Designing a small helical binder for eIF3 subunit M

The target is eukaryotic translation initiation factor 3 subunit M, in this sequence: MSVPAFIDISEEDQAAELRAYLKSKGAEISEENLEGGLHVDLAQIVEACDGCLKEDDKDVESVMNSVVSLLLILEPDKQEALIESLCEKLVKFREGERPSLRLQLLSNLFHGMDKNTLVRYVVYCSLVRVAASCGAIQYVPTELDQVRKWISDWNLTTEKKHTLLRLLYEALVDCKKSDAASKVMVELLGSYTEDNASQARVDAHRCIVRALKDPNAFLFDHLLTLKPVKFLEGELIHD

The starting design is a 69-residue minibinder with two helices: PSREEIEKQYNEEKAELQRYFSSFRRRFKRRRRRRGGDESEEEVEEILSSIWSFFISIFSIFYKLALSQ

A model of the two together, with the target as the first chain:
């Protein structure tokens, strides 16, 4: 049984096809939505999709991309919790399980979402986590100028901004992207102010220790071209 | 917390960073020899000093900010 194309049948009929597919793969799910509403369909489909995510065939990819497409058309207030739930499931896989599928689904969510919605931040962080665990960070857009734009678009709190930059730093170090990691480290440590100096100290210590423990000493060859003092906002004393 | 306690914490954490840096310094020198680096011992030490200065200045700035509160 194949999942239909995104635009040729109603969303309710698409959901029924997805339910039938999941049930055929052994999921605990009804073939009918007795309560009604696409959001109920997708909540039950996302809850039940663990089994099919472990299948290694072409139908799983098509099915799960259909789930993503339906999630993207939901009303924002019903969309966020379900996208977060799916992200959590895609992150929870063991290292090496279904890397192409997980990355594709998260990338499709990321690029298909409204660029200004805060939940897009959650999708980006999930994408980075999965890519790093799979050694595939090159498939994630990590250019610092672009990341800065997204942080602004999402209007992130200071805490969420630090969380994102810290996650990105760790991922880039894990994947041996030394030049990019150095730039993100400078961005992270330069983003603190007097109001969060205790957290800045903790993050600085952790980042420095991580960099000094890197078994590839070449991480720092590029760092010497950076102007260390400029990040350097702590340079209110300055310059 | 007293200024004496804060200074003790700073010195303990700095000593920890120095231990990590010592290990890094050994690996850095070994890797450059394997990669055919022809830099003088003085040039290598200048690079290492710059790396240490970079990290310790970052660390010190955040400690100074913590003390101002």
């Amino acid at each position: 049984m194949s999942v239909p194309a995104f635009i040729d049948i109603s969303e309710e009929d698409q959901a029924a096809e997805l339910r039938a597919y999941l049930k055929s793969k052994g999921a605990e799910i009804s073939e009918e939505n007795l309560e009604g509403g696409l959001h109920v369909d997708l909540a039950q489909i996302v809850e039940a999709c663990d089994g099919c995510l472990k299948e290694d065939d072409k139908d799983v990819e098509s099915v799960m991309n259909s789930v993503v497409s339906l999630l993207l058309i939901l009303e924002p207030d019903k969309q966020e919790a379900l996208i977060e739930s799916l992200c959590e499931k895609l992150v929870k896989f063991r290292e090496g399980e279904r890397p192409s599928l997980r990355l594709q689904l998260l990338s499709n969510l990321f690029h298909g979402m409204d660029k200004n919605t805060l939940v897009r931040y959650v999708v980006y962080c999930s994408l980075v986590r999965v890519a790093a665990s799979c050694g595939a960070i090159q498939y994630v857009p990590t250019e610092l100028d672009q990341v800065r734009k997204w942080i602004s678009d999402w209007n992130l709190t200071t805490e969420k901004k630090h969380t994102l930059l810290r996650l990105l730093y760790e991922a880039l170090v894990d994947c041996k992207k030394s030049d990019a990691a150095s730039k993100v480290m400078v961005e992270l440590l330069g983003s603190y102010t007097e109001d969060n100096a205790s957290q800045a100290r903790v993050d600085a210590h952790r980042c420095i220790v991580r960099a000094l423990k890197d078994p590839n000493a070449f991480l720092f060859d590029h760092l010497l071209t950076l102007k260390p003092v400029k990040f350097l906002e702590g340079e209110l004393i300055h310059d | 917390p007293s200024r004496e306690e804060i200074e003790k914490q700073y010195n303990e954490e700095k000593a920890e960073l120095q231990r990590y840096f010592s290990s890094f310094r050994r690996r850095f020198k070994r890797r450059r020899r394997r990669r055919g680096g022809d830099e003088s011992e003085e040039e290598v030490e200048e690079i290492l000093s710059s790396i240490w200065s970079f990290f310790i200045s970052i660390f010190s700035i955040f400690y100074k900010l913590a003390l101002s509160q």

The site centres on a helical stretch of the target, running from polar R201 and H205 to hydrophobic I208, V209 and L212. Beyond it lie F218, in a loop, and a greasy patch around F220, L223 and L224. Below, three-digit positions always belong to the target, and lower ones to the binder.

Nothing here is measured experimentally: structures and binding effects alike are computational predictions. Each mutant is compared with the parent sequence, meaning the best design so far.

Is the double swap F54L and I58L likely to hurt the interaction? Yes, it is predicted to. On the binder's second helix, F54 rests against L223 and P228, while I58 only grazes L189 and A204. With leucine at both positions, the mutant has no reliably modelled placement. Losing the aromatic ring may be the cause, but this pair cannot separate the two swaps, and neither is kept.

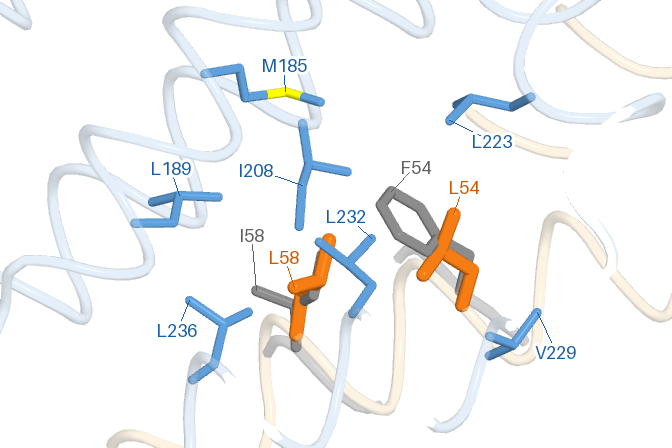
F54L and I58L near target L189, I208, L223 and V229, with old side chains in gray, new ones in orange and target residues in blue. In every panel, a dashed line is a polar contact in that particular model; some don't hold up in repeat predictions, and the text doesn't count them.

What does F24I do to the binder's affinity? It lowers the predicted affinity. F24, on the first helix, lies against L212, A217 and F220. The mutant's position on the target is uncertain, perhaps because the shorter, branched isoleucine cannot span that patch. F24 stays.

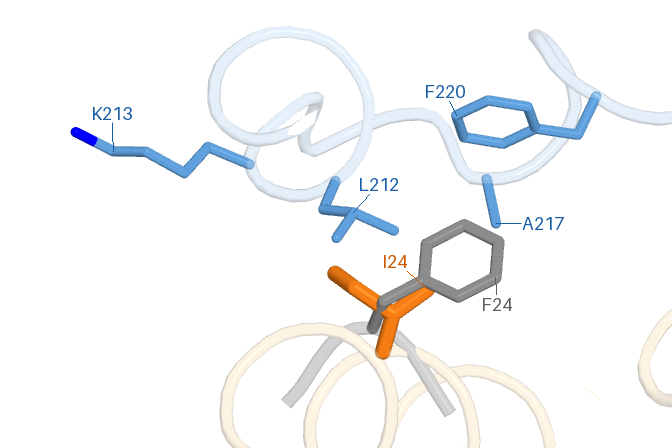
F24I, laid onto the parent's pose, beside target L212, K213, A217 and F220.

True or false: F55Y strengthens binding. False; predicted binding is essentially unchanged. F55, on the second helix, meets I208, L212, F220 and L223. Tyrosine trades F220 for A211, and a few contacts elsewhere drop away. The site seems to tolerate the added hydroxyl without rewarding it, and the parent sequence stands.

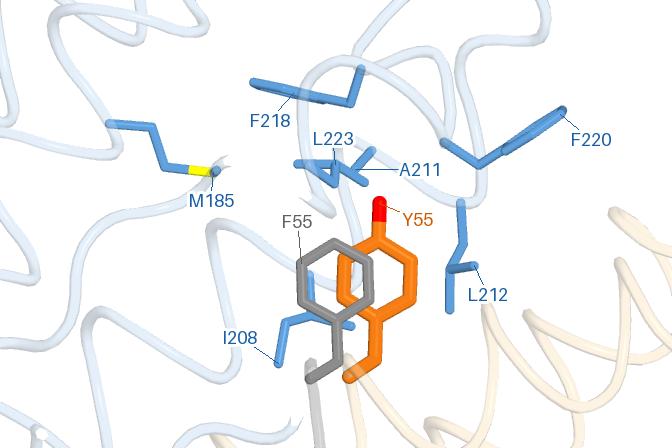
F55Y among target I208, A211, L212, F220 and L223.

How would L17Q change the interaction? It is expected to weaken it. L17, on the first helix, nestles against H205 and I208, whereas the mutant cannot be placed with confidence. A polar amide is probably a poor substitute for leucine against those side chains, and the swap is dropped.

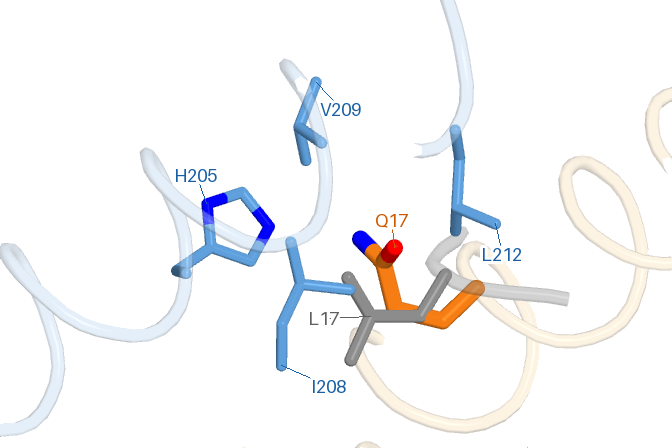
L17Q beside target H205, I208, V209 and L212.

Is I58V likely to hurt binding? No, the computed interaction stays about the same. Isoleucine brushes L189 and A204, and valine brushes L189 and L232. With such light contact, one carbon fewer plausibly matters little. The parent sequence keeps I58.

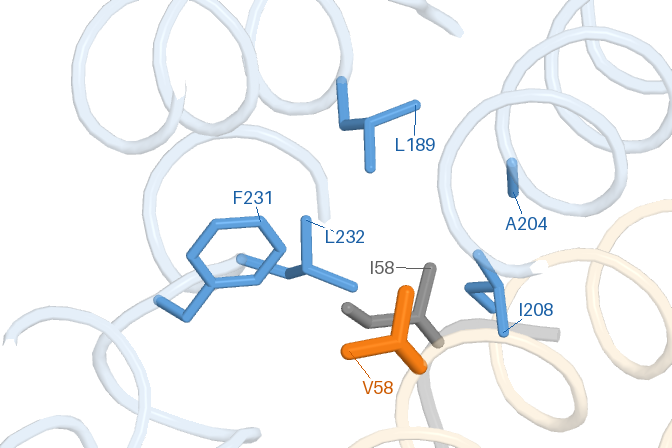
I58V near target L189, A204, I208 and L232.

What does E12R do to affinity? Nothing meaningful; predicted affinity holds steady. Neither side chain at this first-helix position makes lasting contact with the target, which may be why even a charge reversal passes unnoticed. The swap is not kept.

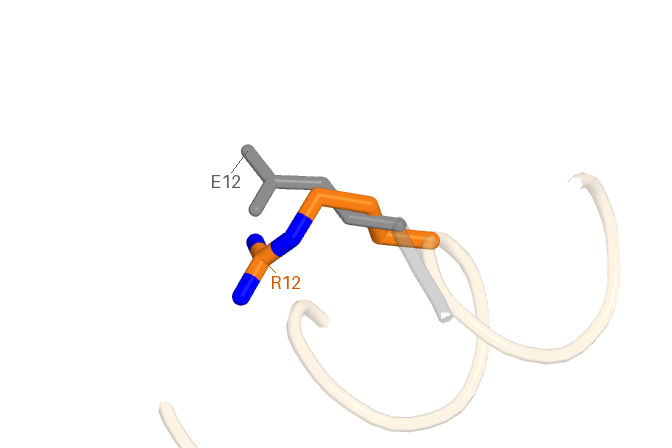
E12R, with no target residue close enough to be drawn.

True or false: F54H strengthens binding. False; modelled binding gets weaker. Phenylalanine covers L223 and P228, but the histidine mutant has no dependable bound arrangement. Together with the earlier leucine mutant, this suggests that position 54 needs a ring that is both large and nonpolar. F54 remains.

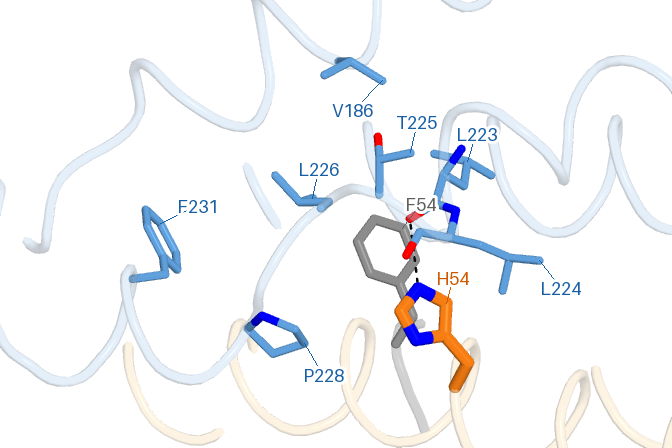
F54H beside target L223, L224, P228 and F231.

How would F28Y change the interaction? It is predicted to strengthen it. F28, on the first helix, hardly reaches A217. Tyrosine adds a hydroxyl and forms a hydrogen bond with D221, whose carboxylate is a good acceptor. That bond is the likely source of the gain, and F28Y joins the parent sequence.

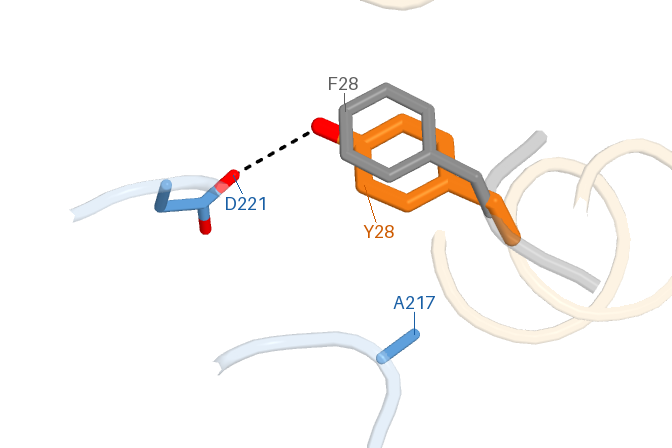
F28Y with target A217 and D221.

Is F55I likely to hurt the interaction? No, it is predicted to help, and by a large margin. In the current parent, F55 touches I208, L212 and F220, and isoleucine keeps those partners. The difference appears in its neighbours: F54 gains F220 and L224, and I58 gains I208. A side chain smaller than phenylalanine or tyrosine may let the second helix settle more snugly. F55I is carried forward.

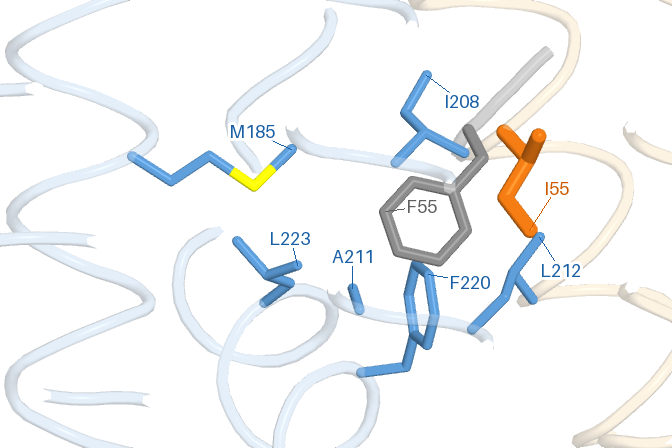
F55I among target I208, A211, L212, F220 and L223.

What does R27L do to affinity? The predicted affinity stays about level. R27, on the first helix, hydrogen bonds to the backbone of L212. Leucine instead leans on P215, which F24 now reaches too. The new packing may roughly repay the lost bond, and R27 is retained.

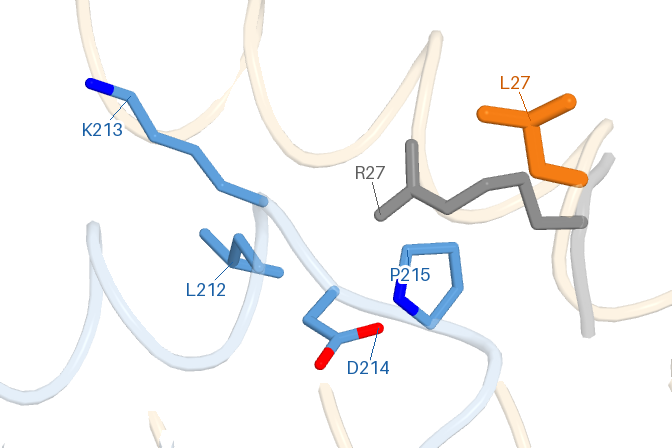
R27L near target L212, K213, D214 and P215.

True or false: I58E strengthens binding. False; predicted binding gets much weaker. By now I58 sits against I208 and V229. Glutamate touches L189 and forms a salt bridge with K227, but the binder shifts. Despite some new contacts along the first helix, F54 loses L224 and P228, and Q9 loses its hydrogen bond to R201. A charge in this hydrophobic area seems to cost more than the salt bridge returns, and I58 stays.

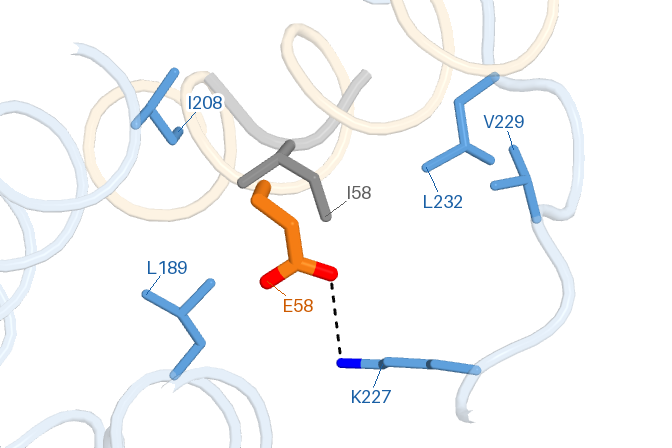
I58E with target L189, I208, K227, V229 and L232.

How would F24V change the interaction? It is expected to weaken it greatly. The phenylalanine still spans L212, A217 and F220, while the valine mutant has no trustworthy placement. As with isoleucine, a small branched side chain probably leaves the patch uncovered. The swap is discarded.

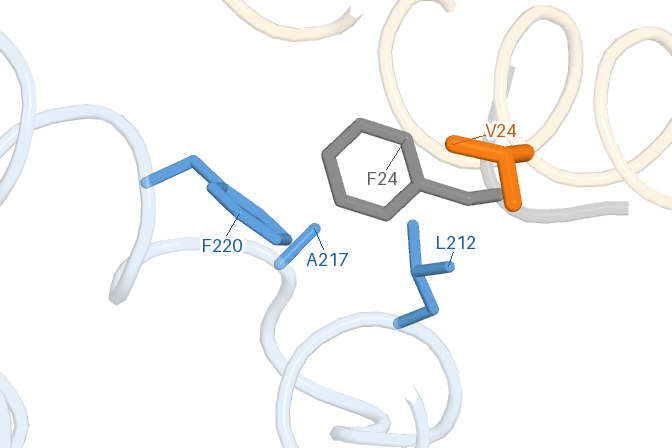
F24V, laid onto the parent's pose, beside target L212, A217 and F220.

Are L17Y and F59D together likely to hurt binding? Yes, the predicted loss is large. Tyrosine at 17 keeps H205 and adds I208 and V209. On the second helix, however, F59 lies against H205, and aspartate finds no steady partner. The bond from Y28 to D221 also disappears, as does the packing of R31 on F218 and F54 on V229. Replacing a ring with a charge is a plausible cause, but the bulkier tyrosine could contribute. Neither swap is kept.

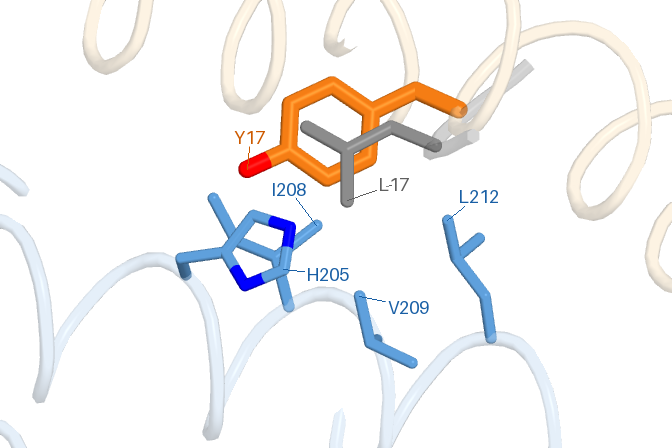
L17Y beside target H205, I208, V209 and L212.

What do E13D and R31A together do to affinity? They raise the predicted affinity. Both lie on the first helix. The shorter aspartate preserves the salt bridge with R201 and the contact with H205, while alanine keeps arginine's contact with F218 and adds N216. Elsewhere, F24 gains P215, R27 moves its backbone hydrogen bond from L212 to K213, Q9 trades its bond to R201 for packing, and I58 loses V229. These mixed changes do not clearly explain the gain or assign it to one swap. Both enter the parent sequence.

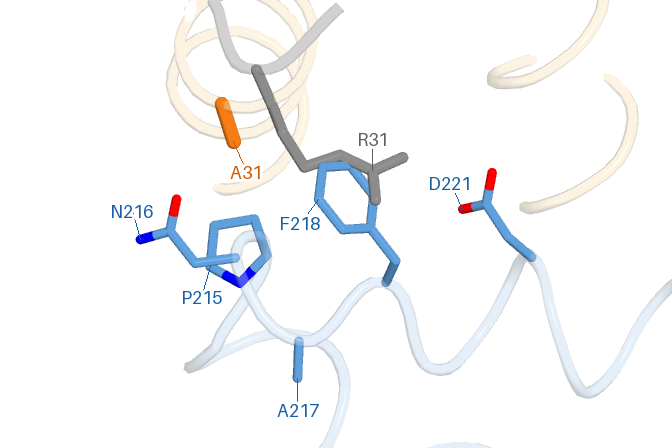
R31A near target P215, N216, A217, F218 and D221.

True or false: A31W strengthens binding. False; computed binding gets weaker. Where alanine touches N216 and F218, tryptophan hydrogen bonds to N216 and lies against A217 and F218. Yet F24 and R27 both lose P215, and the R27 hydrogen bond returns to L212. The large indole may gain its own contacts at its neighbours' expense, and A31 stays.

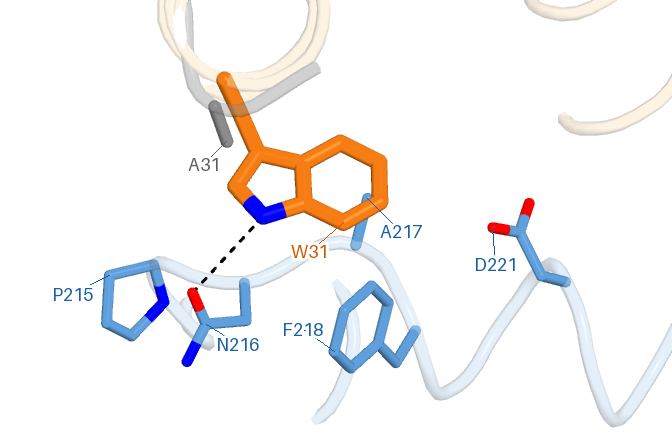
A31W near target P215, N216, A217, F218 and D221.

The best design carries E13D, F28Y, R31A and F55I. It has a confidently modelled interface and is predicted to bind far better than the start.

Its sequence is: PSREEIEKQYNEDKAELQRYFSSFRRRYKRARRRRGGDESEEEVEEILSSIWSFIISIFSIFYKLALSQ

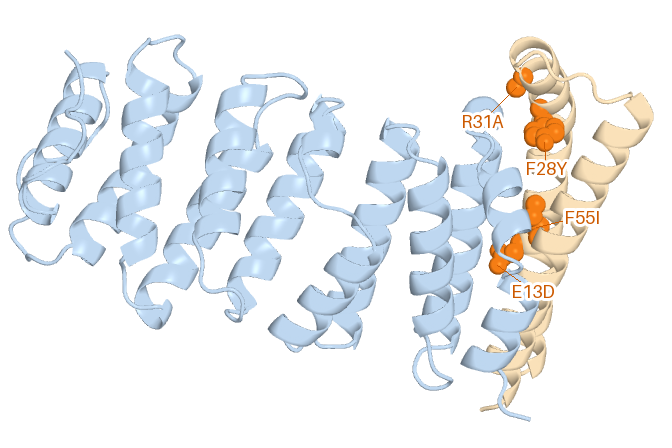
The whole final complex, with the target in pale blue, the binder in pale orange and the side chains that differ from the start as orange spheres.

For this target, the predictions favor a hydrophobic centre with carefully sized side chains. Phenylalanine suits position 24, over L212 and F220, and position 54, over L223 and P228. Position 55 does better with isoleucine than with either aromatic tried. Leucine at 17, isoleucine at 58 and phenylalanine at 59 cover the area around H205 and I208, although F59 is tested only in a double swap.

Around that centre, the predictions favor tyrosine at 28 to bond with D221, and aspartate at 13, facing R201, in combination with alanine at 31. Positions 12 and 27 each tolerate the one swap tried. The changes to avoid are shrinking 24, putting polar or charged side chains at 17, 54 or 58, and crowding 31 with tryptophan. A new hydrogen bond or salt bridge looks worthwhile only when the surrounding packing survives.